# Substitutions in a Nanobody Designed Against a HicA Family Toxin

The target was a bacterial HicA family toxin from a type II toxin-antitoxin system.

Target sequence: MTEKKIKLYKKLNESSTNAKFHEICNLAEEVGFEFRNQSGSHKIYKHPVYKKMMNFQPDKRDNSKAKKYQVSQLITFIDDNNLIKENK

Starting nanobody (VHH): QVQLVESGGGLVQAGGSLRLSCAASGFTFDIKSTGWYRQAPGKQRELVAAIYGLGNTGYADFVEGRFTISRGNAKNTVYLQMNSLSVEDTAVYYCATTVRRGDEPPYRYWGQGTQVTVSS

In silico complex, binder last:
């Protein structure tokens, strides 16, 4: 269970240009972002603990993909807050 | 369906401790979080603590290190250890589990609540 969720993080961290739109939404939910509303193609999320808002929109050139900078923003948030705890 | 039953509430003196338990059944869904919320009379329900899908935890600012959320070994139970309680912690405490089913947005299930009363 946790292994599959960590694999999603690793996939998006290693290849943000191949990120699927549903994958960025899923990872955000896995770290505690909650869907707030949708405006057109924009999905708006809020993290109730960190008070962080994020906006995800499909890439206009390929609607199955996430926008690269939005993947990077989510990964940076996860890293900055140490939300992946691997004890080696 | 997910069912959530809270226990462990009661009356305690200020400075004391309580441990709340949330027993869940029907875990056949993709669980995103389990958390504790509280509602005092005349106030809105507010997040206290949550444990998320990557195992990360979060706490409201007012917790100030006094509470700890954890998951039991059986994974059906989530605990809230509450230490250094004050009268301002008096509220009904609710367990909530957020799940995703298919393509729909995540949905939150709520327990019925357990009363915590802190006397001075």
């Amino acid at each position: 269970m946790t292994e599959k969720k960590i694999k999603l993080y690793k996939k998006l961290n290693e290849s943000s240009t191949n990120a699927k739109f549903h994958e960025i939404c899923n990872l955000a939910e896995e770290v505690g972002f909650e869907f707030r509303n949708q405006s057109g193609s924009h999905k708006i999320y809020k993290h109730p603990v960190y008070k962080k808002m994020m906006n995800f929109q499909p890439d206009k050139r390929d609607n199955s993909k996430a926008k690269k900078y939005q993947v990077s923003q989510l990964i940076t948030f996860i890293d900055d807050n140490n939300l992946i705890k691997e004890n080696k | 369906q997910v069912q959530l039953v809270e226990s462990g509430g009661g009356l305690v003196q200020a400075g004391g401790s309580l441990r709340l338990s949330c027993a869940a059944s029907g875990f056949t869904f993709d669980i995103k979080s389990t958390g504790w919320y509280r509602q005092a009379p005349g106030k809105q329900r507010e997040l206290v603590a949550a444990i998320y899908g990557l195992g990360n935890t979060g706490y409201a600012d007012f917790v100030e290190g006094r509470f700890t959320i954890s998951r039991g070994n059986a994974k059906n139970t989530v605990y809230l250890q509450m230490n250094s309680l004050s009268v301002e912690d008096t509220a009904v405490y609710y367990c909530a589990t957020t799940v995703r089913r298919g393509d729909e947005p995540p949905y939150r299930y709520w327990g019925q609540g357990t009363q915590v009363t802190v006397s001075s």

The target site comprised helical residues (K5, I6 and much of H22 to V31), strand residues including E34, F35, K43 and H47, and loops around G32, P48 and L83 to K85. Numbering is sequential along each chain and follows no antibody scheme, and residues belong to the binder unless assigned to the target. All structures and outcomes were computed rather than measured, so real binding may differ.

## 1. Positions 56 and 105

The first variant changed N to S at position 56 in CDR2 and P to Y at position 105 in CDR3. N56 had touched target L83 and hydrogen-bonded to the backbone of target V31, while P105 had no stable partner.

Predicted affinity was higher, and both substitutions were carried forward. S56 kept only the L83 contact, while Y105 lay against target F35 and K43 and hydrogen-bonded to target Q38. L54 also gained a backbone hydrogen bond with target K85, so either loop may have contributed.

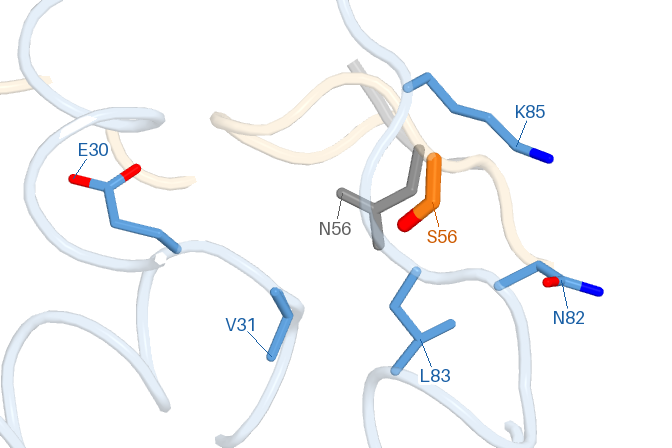
N to S at position 56 near target V31, L83 and K85, with the old side chain gray, the new one orange and target residues blue. Dashes in these pictures mark polar contacts in a single prediction; only those that persist from model to model count as bonds in the text.

## 2. Positions 103 and 106

In CDR3, D to Y at position 103 accompanied P to A at position 106. Only P106 had a consistent contact, with target E29.

The pair was predicted to be severely damaging. No reliable binding geometry emerged, perhaps because removing the proline loosened the loop.

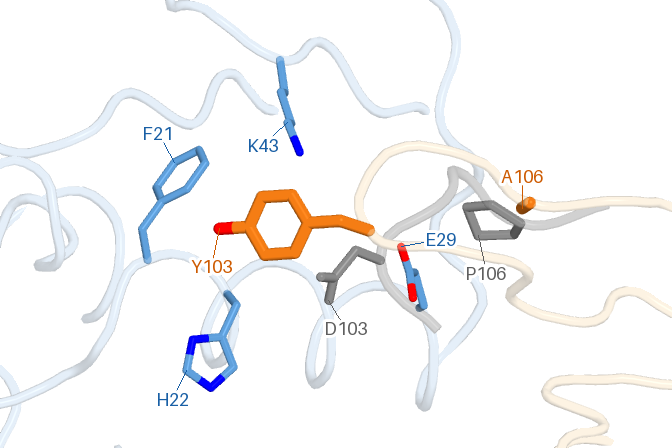
D to Y at position 103 and P to A at position 106, overlaid on the earlier pose near target H22 and E29.

## 3. Positions 54 and 56

CDR2 received L to I at position 54 and S to D at position 56. L54 had nestled among target K5, I6, E30, V31 and I84, and S56 against target L83.

This was a far poorer predicted binder and could not be placed with confidence. Branching close to the backbone may have disturbed the fit at position 54, or a carboxylate may have suited the nonpolar neighbour badly.

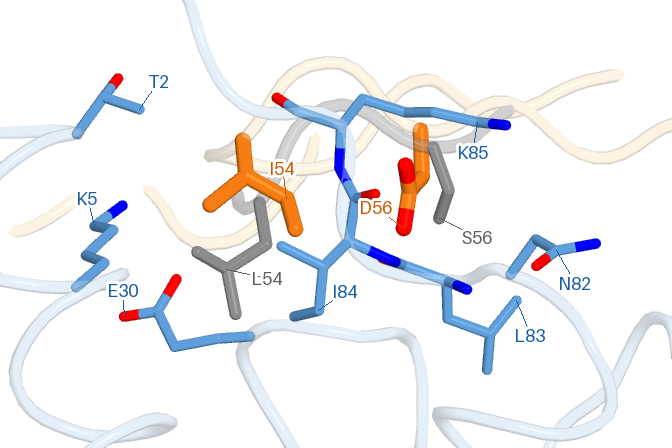
L to I at position 54 and S to D at position 56, overlaid on the earlier pose near target K5, E30 and L83.

## 4. Positions 54, 58 and 108

L to I at position 54 was combined with G to R at position 58 and R to S at position 108. L54 had filled its largely hydrophobic pocket, G58 had grazed target V49, and R108 in CDR3 had formed a salt bridge with target E34.

The variant greatly underperformed in silico, with no dependable pose. Altered packing, added bulk and the missing charge pair were all plausible causes.

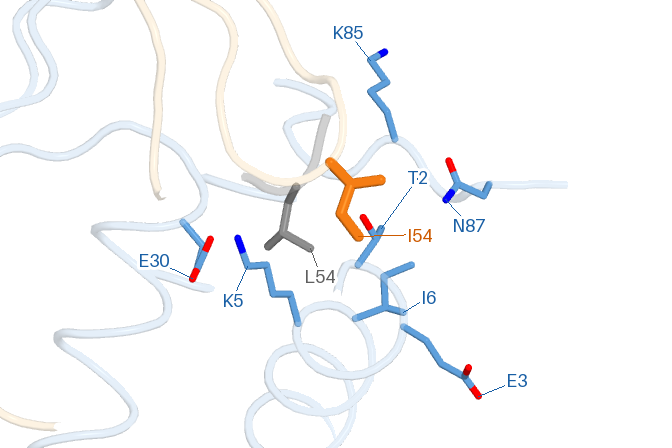
L to I at position 54, superimposed on the earlier pose beside target K5, I6 and E30.

## 5. Positions 52 and 59

The substitutions, both in CDR2, were Y to D at position 52 and Y to S at position 59. Y52 had rested on target V31, G32 and H47, whereas Y59 only brushed target V49.

Predicted affinity was much lower and the orientation uncertain. A short, charged aspartate probably could not replace the broad ring of Y52.

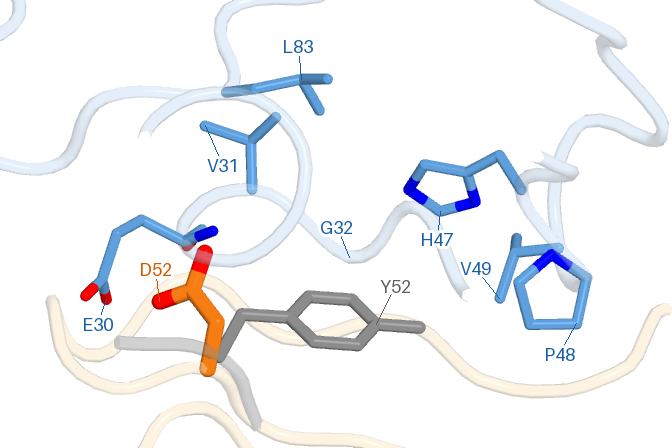
Y to D at position 52, overlaid on the earlier pose near target V31, G32 and H47.

## 6. Positions 30 and 105

D to I at position 30 in CDR1 was paired with Y to E at position 105. D30 had sat near the like-charged target E30, and Y105 had engaged target F35, Q38 and K43.

The combination was predicted to be highly damaging and gave no trustworthy complex. Any relief of repulsion may have been outweighed by placing a charge beside target F35.

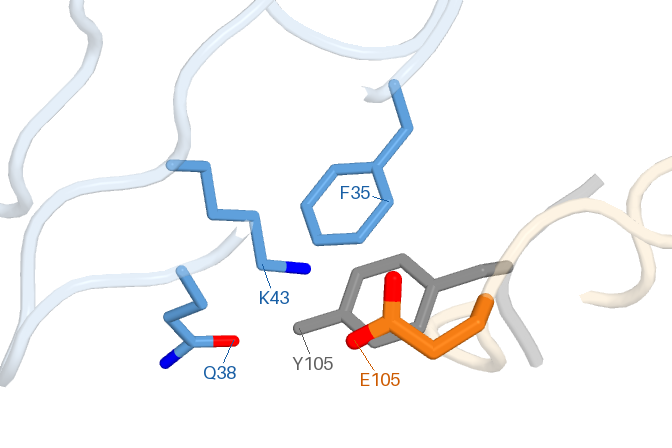
Y to E at position 105 with target F35, Q38 and K43.

## 7. Positions 31 and 52

This variant carried I to G at position 31 in CDR1 and Y to L at position 52. The I31 backbone had hydrogen-bonded to target K5, and Y52 had covered target V31, G32 and H47.

A much poorer predicted binder resulted, its placement unresolved. Leucine may have lacked the necessary flat surface, and glycine may have made CDR1 too flexible.

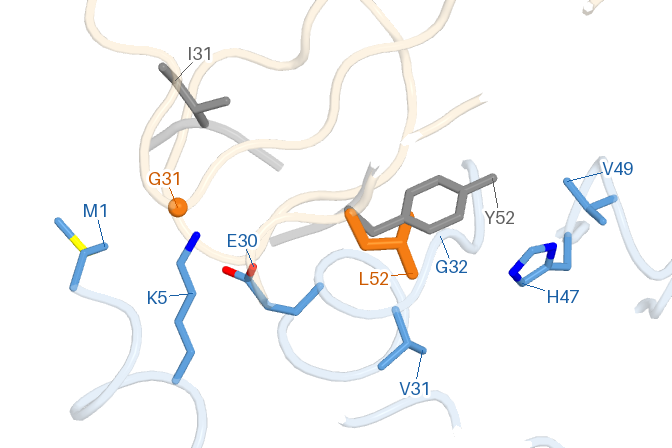
Y to L at position 52 and I to G at position 31, overlaid on the earlier pose near target K5, V31 and H47.

## 8. Positions 103, 105 and 106

CDR3 received D to Y at position 103, Y to P at position 105 and P to A at position 106. D103 had lacked a steady partner, Y105 had contacted target F35, Q38 and K43, and P106 had touched target E29.

The variant outperformed the best design so far in silico and replaced it. Y103 reached target H22, P105 lay against target F35 and K43, and A106 added a backbone hydrogen bond to target E29, plausibly through the amide hydrogen that proline lacks. R100 gained contacts with target H22 and N26, and framework Y37 hydrogen-bonded to target E34. Variant 2 differed only in having Y105, which suggested that the other two substitutions needed proline there to shape the loop.

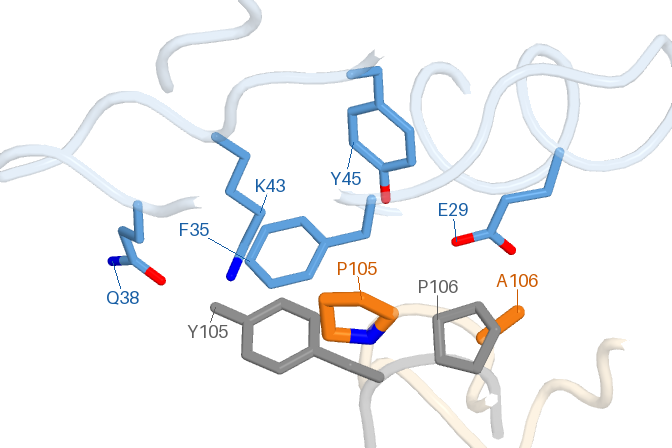
Y to P at position 105 and P to A at position 106 near target E29, F35 and K43.

## 9. Positions 52 and 59

Y to K at position 52 came with Y to L at position 59. The former tyrosine had leaned on target V31, G32 and H47, and the latter had skimmed target V49.

Predicted affinity fell sharply, and no clear pose was found. Flexible lysine presumably packed less well than a ring, despite the acidic target residues nearby.

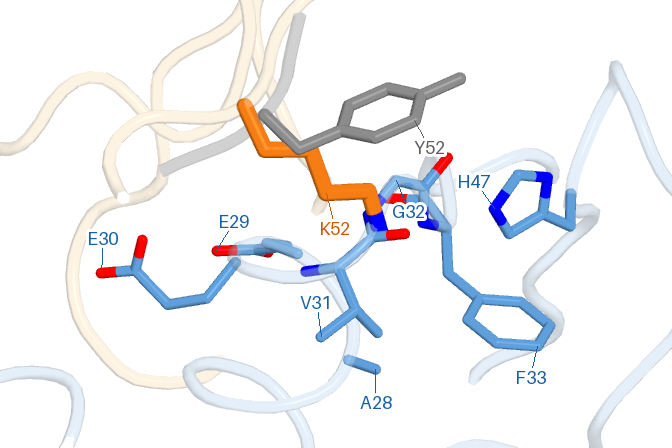
Y to K at position 52, superimposed on the earlier pose near target E29, E30, G32 and H47.

## 10. Positions 31 and 52

I to K at position 31 and Y to V at position 52 altered the residues contacting target K5 and the patch around target G32, respectively.

The variant underperformed heavily in silico and had no reliable orientation. Valine was probably too small for the patch, and the new lysine may have repelled target K5.

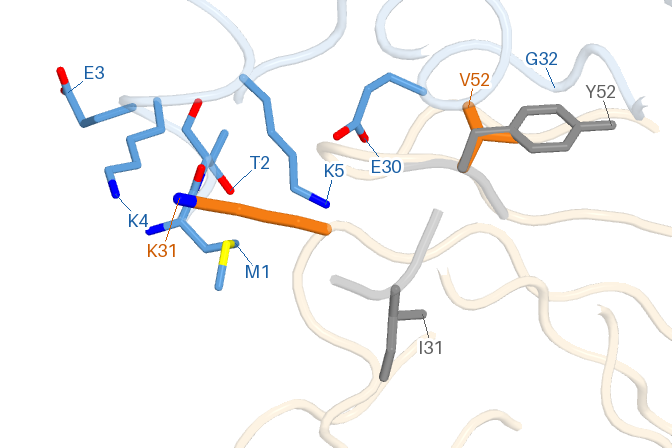
Y to V at position 52 and I to K at position 31, overlaid on the earlier pose near target K5, E30 and G32.

## 11. Positions 54, 56 and 58

CDR2 took L to W at position 54, S to F at position 56 and G to L at position 58. L54 had occupied its pocket, S56 had touched target L83 and K85, and G58 had scarcely reached target V49.

These changes were predicted to be very damaging, leaving the complex ill defined. Three larger side chains may have overcrowded a closely fitted loop.

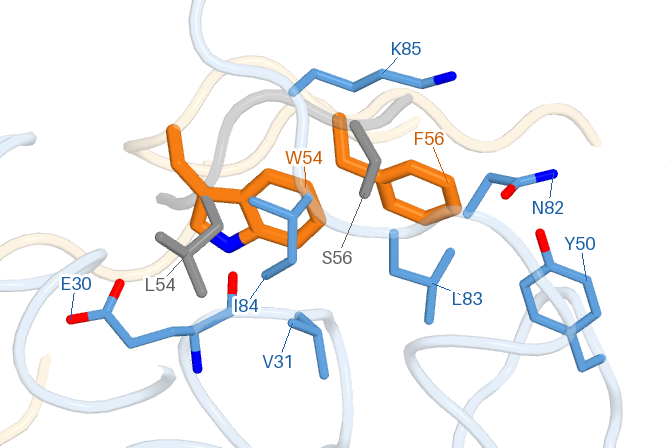
L to W at position 54 and S to F at position 56, overlaid on the earlier pose near target V31, L83 and I84.

## 12. Positions 34 and 103

T to M at position 34 in CDR1 accompanied Y to N at position 103. T34 had made no lasting target contact, while Y103 had rested on target H22.

This was a better predicted binder and became the best design so far. N103 still touched target H22, and M34 had no steady partner, so the contacts did not explain the gain.

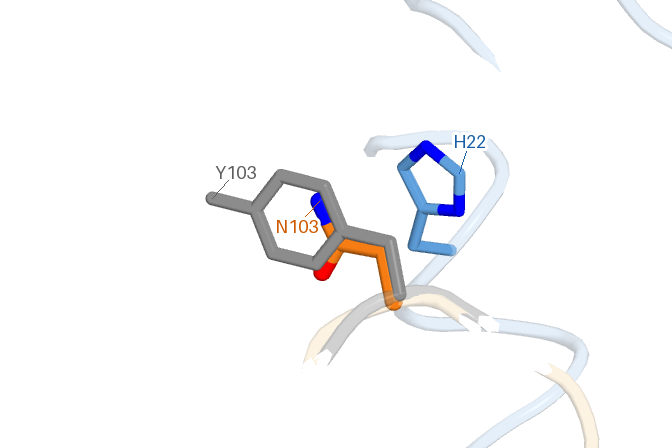
Y to N at position 103 beside target H22.

## 13. Positions 52, 100 and 103

The variant combined Y to Q at position 52, R to Q at position 100 and N to D at position 103. Y52 had covered the patch around target G32, and N103 had touched target H22. R100 had formed a salt bridge with target E29, contacted target N26 and hydrogen-bonded to the target H22 backbone.

Predicted affinity was far lower, with no credible pose. Losing the ring, the salt bridge or both could have been responsible.

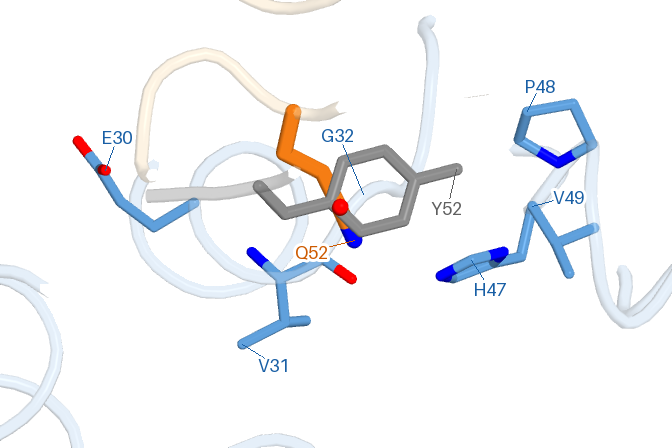
Y to Q at position 52 with target V31, G32 and H47.

## 14. Positions 54, 98 and 103

L to F at position 54 joined T to L at position 98 and N to D at position 103. L54 had sat in its pocket and N103 against target H22, while T98 in CDR3 had no regular contact.

The variant underperformed by a wide margin in silico. F54 kept the pocket contacts and added target M1 and L27, but lost the backbone hydrogen bond with target K85. L98 grazed target F33 and E34, and D103 stayed on target H22. Target K5 lost both a salt bridge with D30 and an unfavourable approach to K32. The larger ring may have displaced neighbouring interactions, although its effect was not isolated.

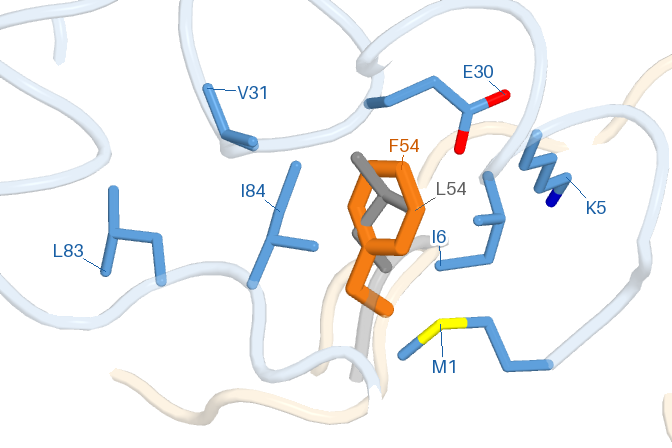
L to F at position 54 among target M1, K5, I6, V31 and I84.

## 15. Positions 52 and 100

Y to N at position 52 and R to Y at position 100 replaced the ring over target G32 and the arginine engaging target H22, N26 and E29.

The result was a far poorer predicted binder of uncertain orientation. Asparagine probably covered too little surface, and tyrosine could not supply the charge for a salt bridge.

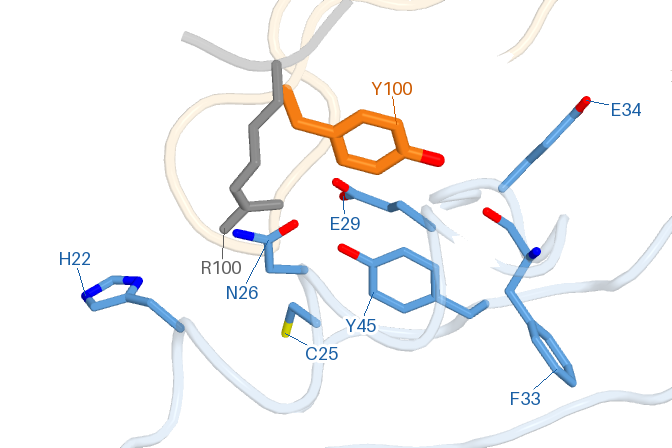
R to Y at position 100, overlaid on the earlier pose near target H22, N26 and E29.

## 16. Positions 31, 54 and 107

The substitutions were I to V at position 31, L to R at position 54 and Y to D at position 107. I31 had bonded through its backbone to target K5, L54 had filled the pocket, and Y107 in CDR3 had no persistent contact.

Predicted affinity dropped steeply, and the binder could not be placed reliably. Burying arginine beside target K5 was one likely cost.

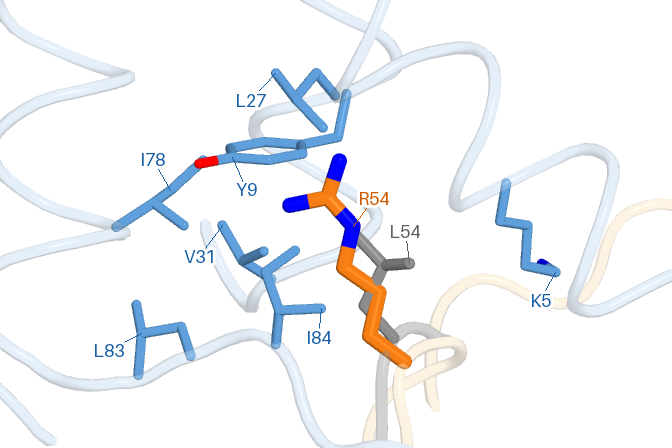
L to R at position 54, superimposed on the earlier pose near target K5, V31 and I84.

## 17. Positions 32 and 56

K to Y at position 32 in CDR1 was paired with S to W at position 56. Although near target K5, K32 had hydrogen-bonded to target N26, touched target E29 and formed a salt bridge with target E30. S56 had contacted target L83.

The pair was predicted to be strongly damaging and yielded no convincing complex, perhaps through lost charge pairing or crowding by tryptophan.

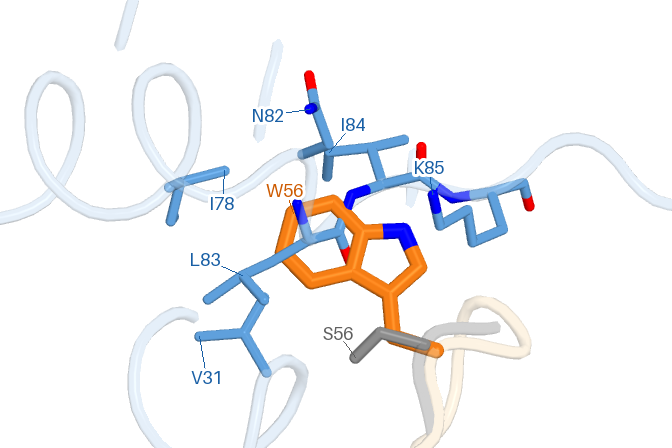
S to W at position 56, overlaid on the earlier pose near target V31, L83 and K85.

## 18. Positions 54, 55 and 103

L to V at position 54 came with G to W at position 55 and N to H at position 103. L54 had occupied the pocket, G55 had brushed target K85, and N103 had met target H22.

Predicted affinity was much lower and the pose doubtful. Valine may have underfilled the pocket, while replacing glycine may have strained the CDR2 turn.

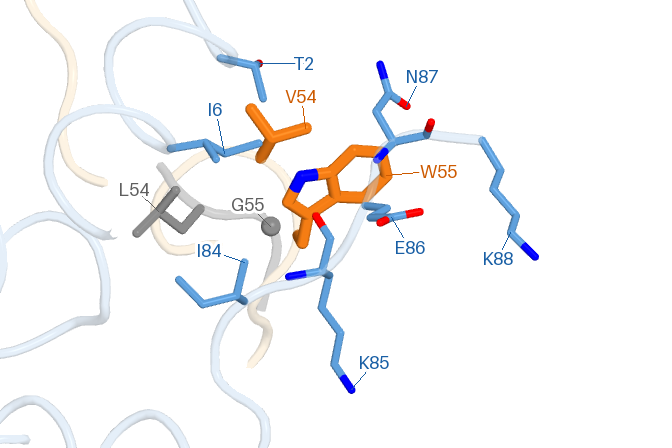
L to V at position 54 and G to W at position 55, overlaid on the earlier pose near target I6, I84 and K85.

## The best design and the preferences of the target

Variant 12 was the best overall, a far better predicted binder than the start, with a confidently modelled interface. It differed from the start in carrying M34, S56, N103 and A106.

Final sequence: QVQLVESGGGLVQAGGSLRLSCAASGFTFDIKSMGWYRQAPGKQRELVAAIYGLGSTGYADFVEGRFTISRGNAKNTVYLQMNSLSVEDTAVYYCATTVRRGNEPAYRYWGQGTQVTVSS

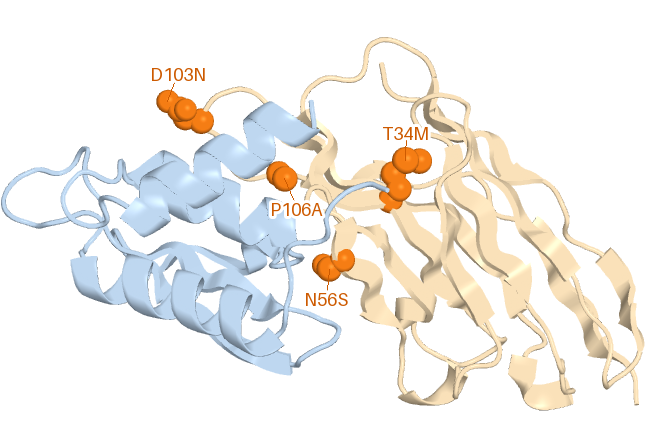
The final complex, with the target pale blue, the binder pale orange and side chains that differ from the start as orange spheres.

The predictions favoured a closely fitted CDR2, with tyrosine at position 52 over target V31, G32 and H47, leucine at position 54 in the pocket, and backbone hydrogen bonds to target E30 and K85. Small residues were retained at positions 55, 56 and 58. Basic K32, R100 and R108 complemented target E30, E29 and E34, respectively, and D30 paired with target K5. In CDR3, the predictions favoured P105 followed by A106, whose backbone bonded to target E29.

They disfavoured every variant that replaced Y52 or L54, put bulky residues at the small CDR2 positions or removed one of those basic side chains. Because such substitutions always came with others, the individual preferences remained inferences, best supported at positions 52 and 54.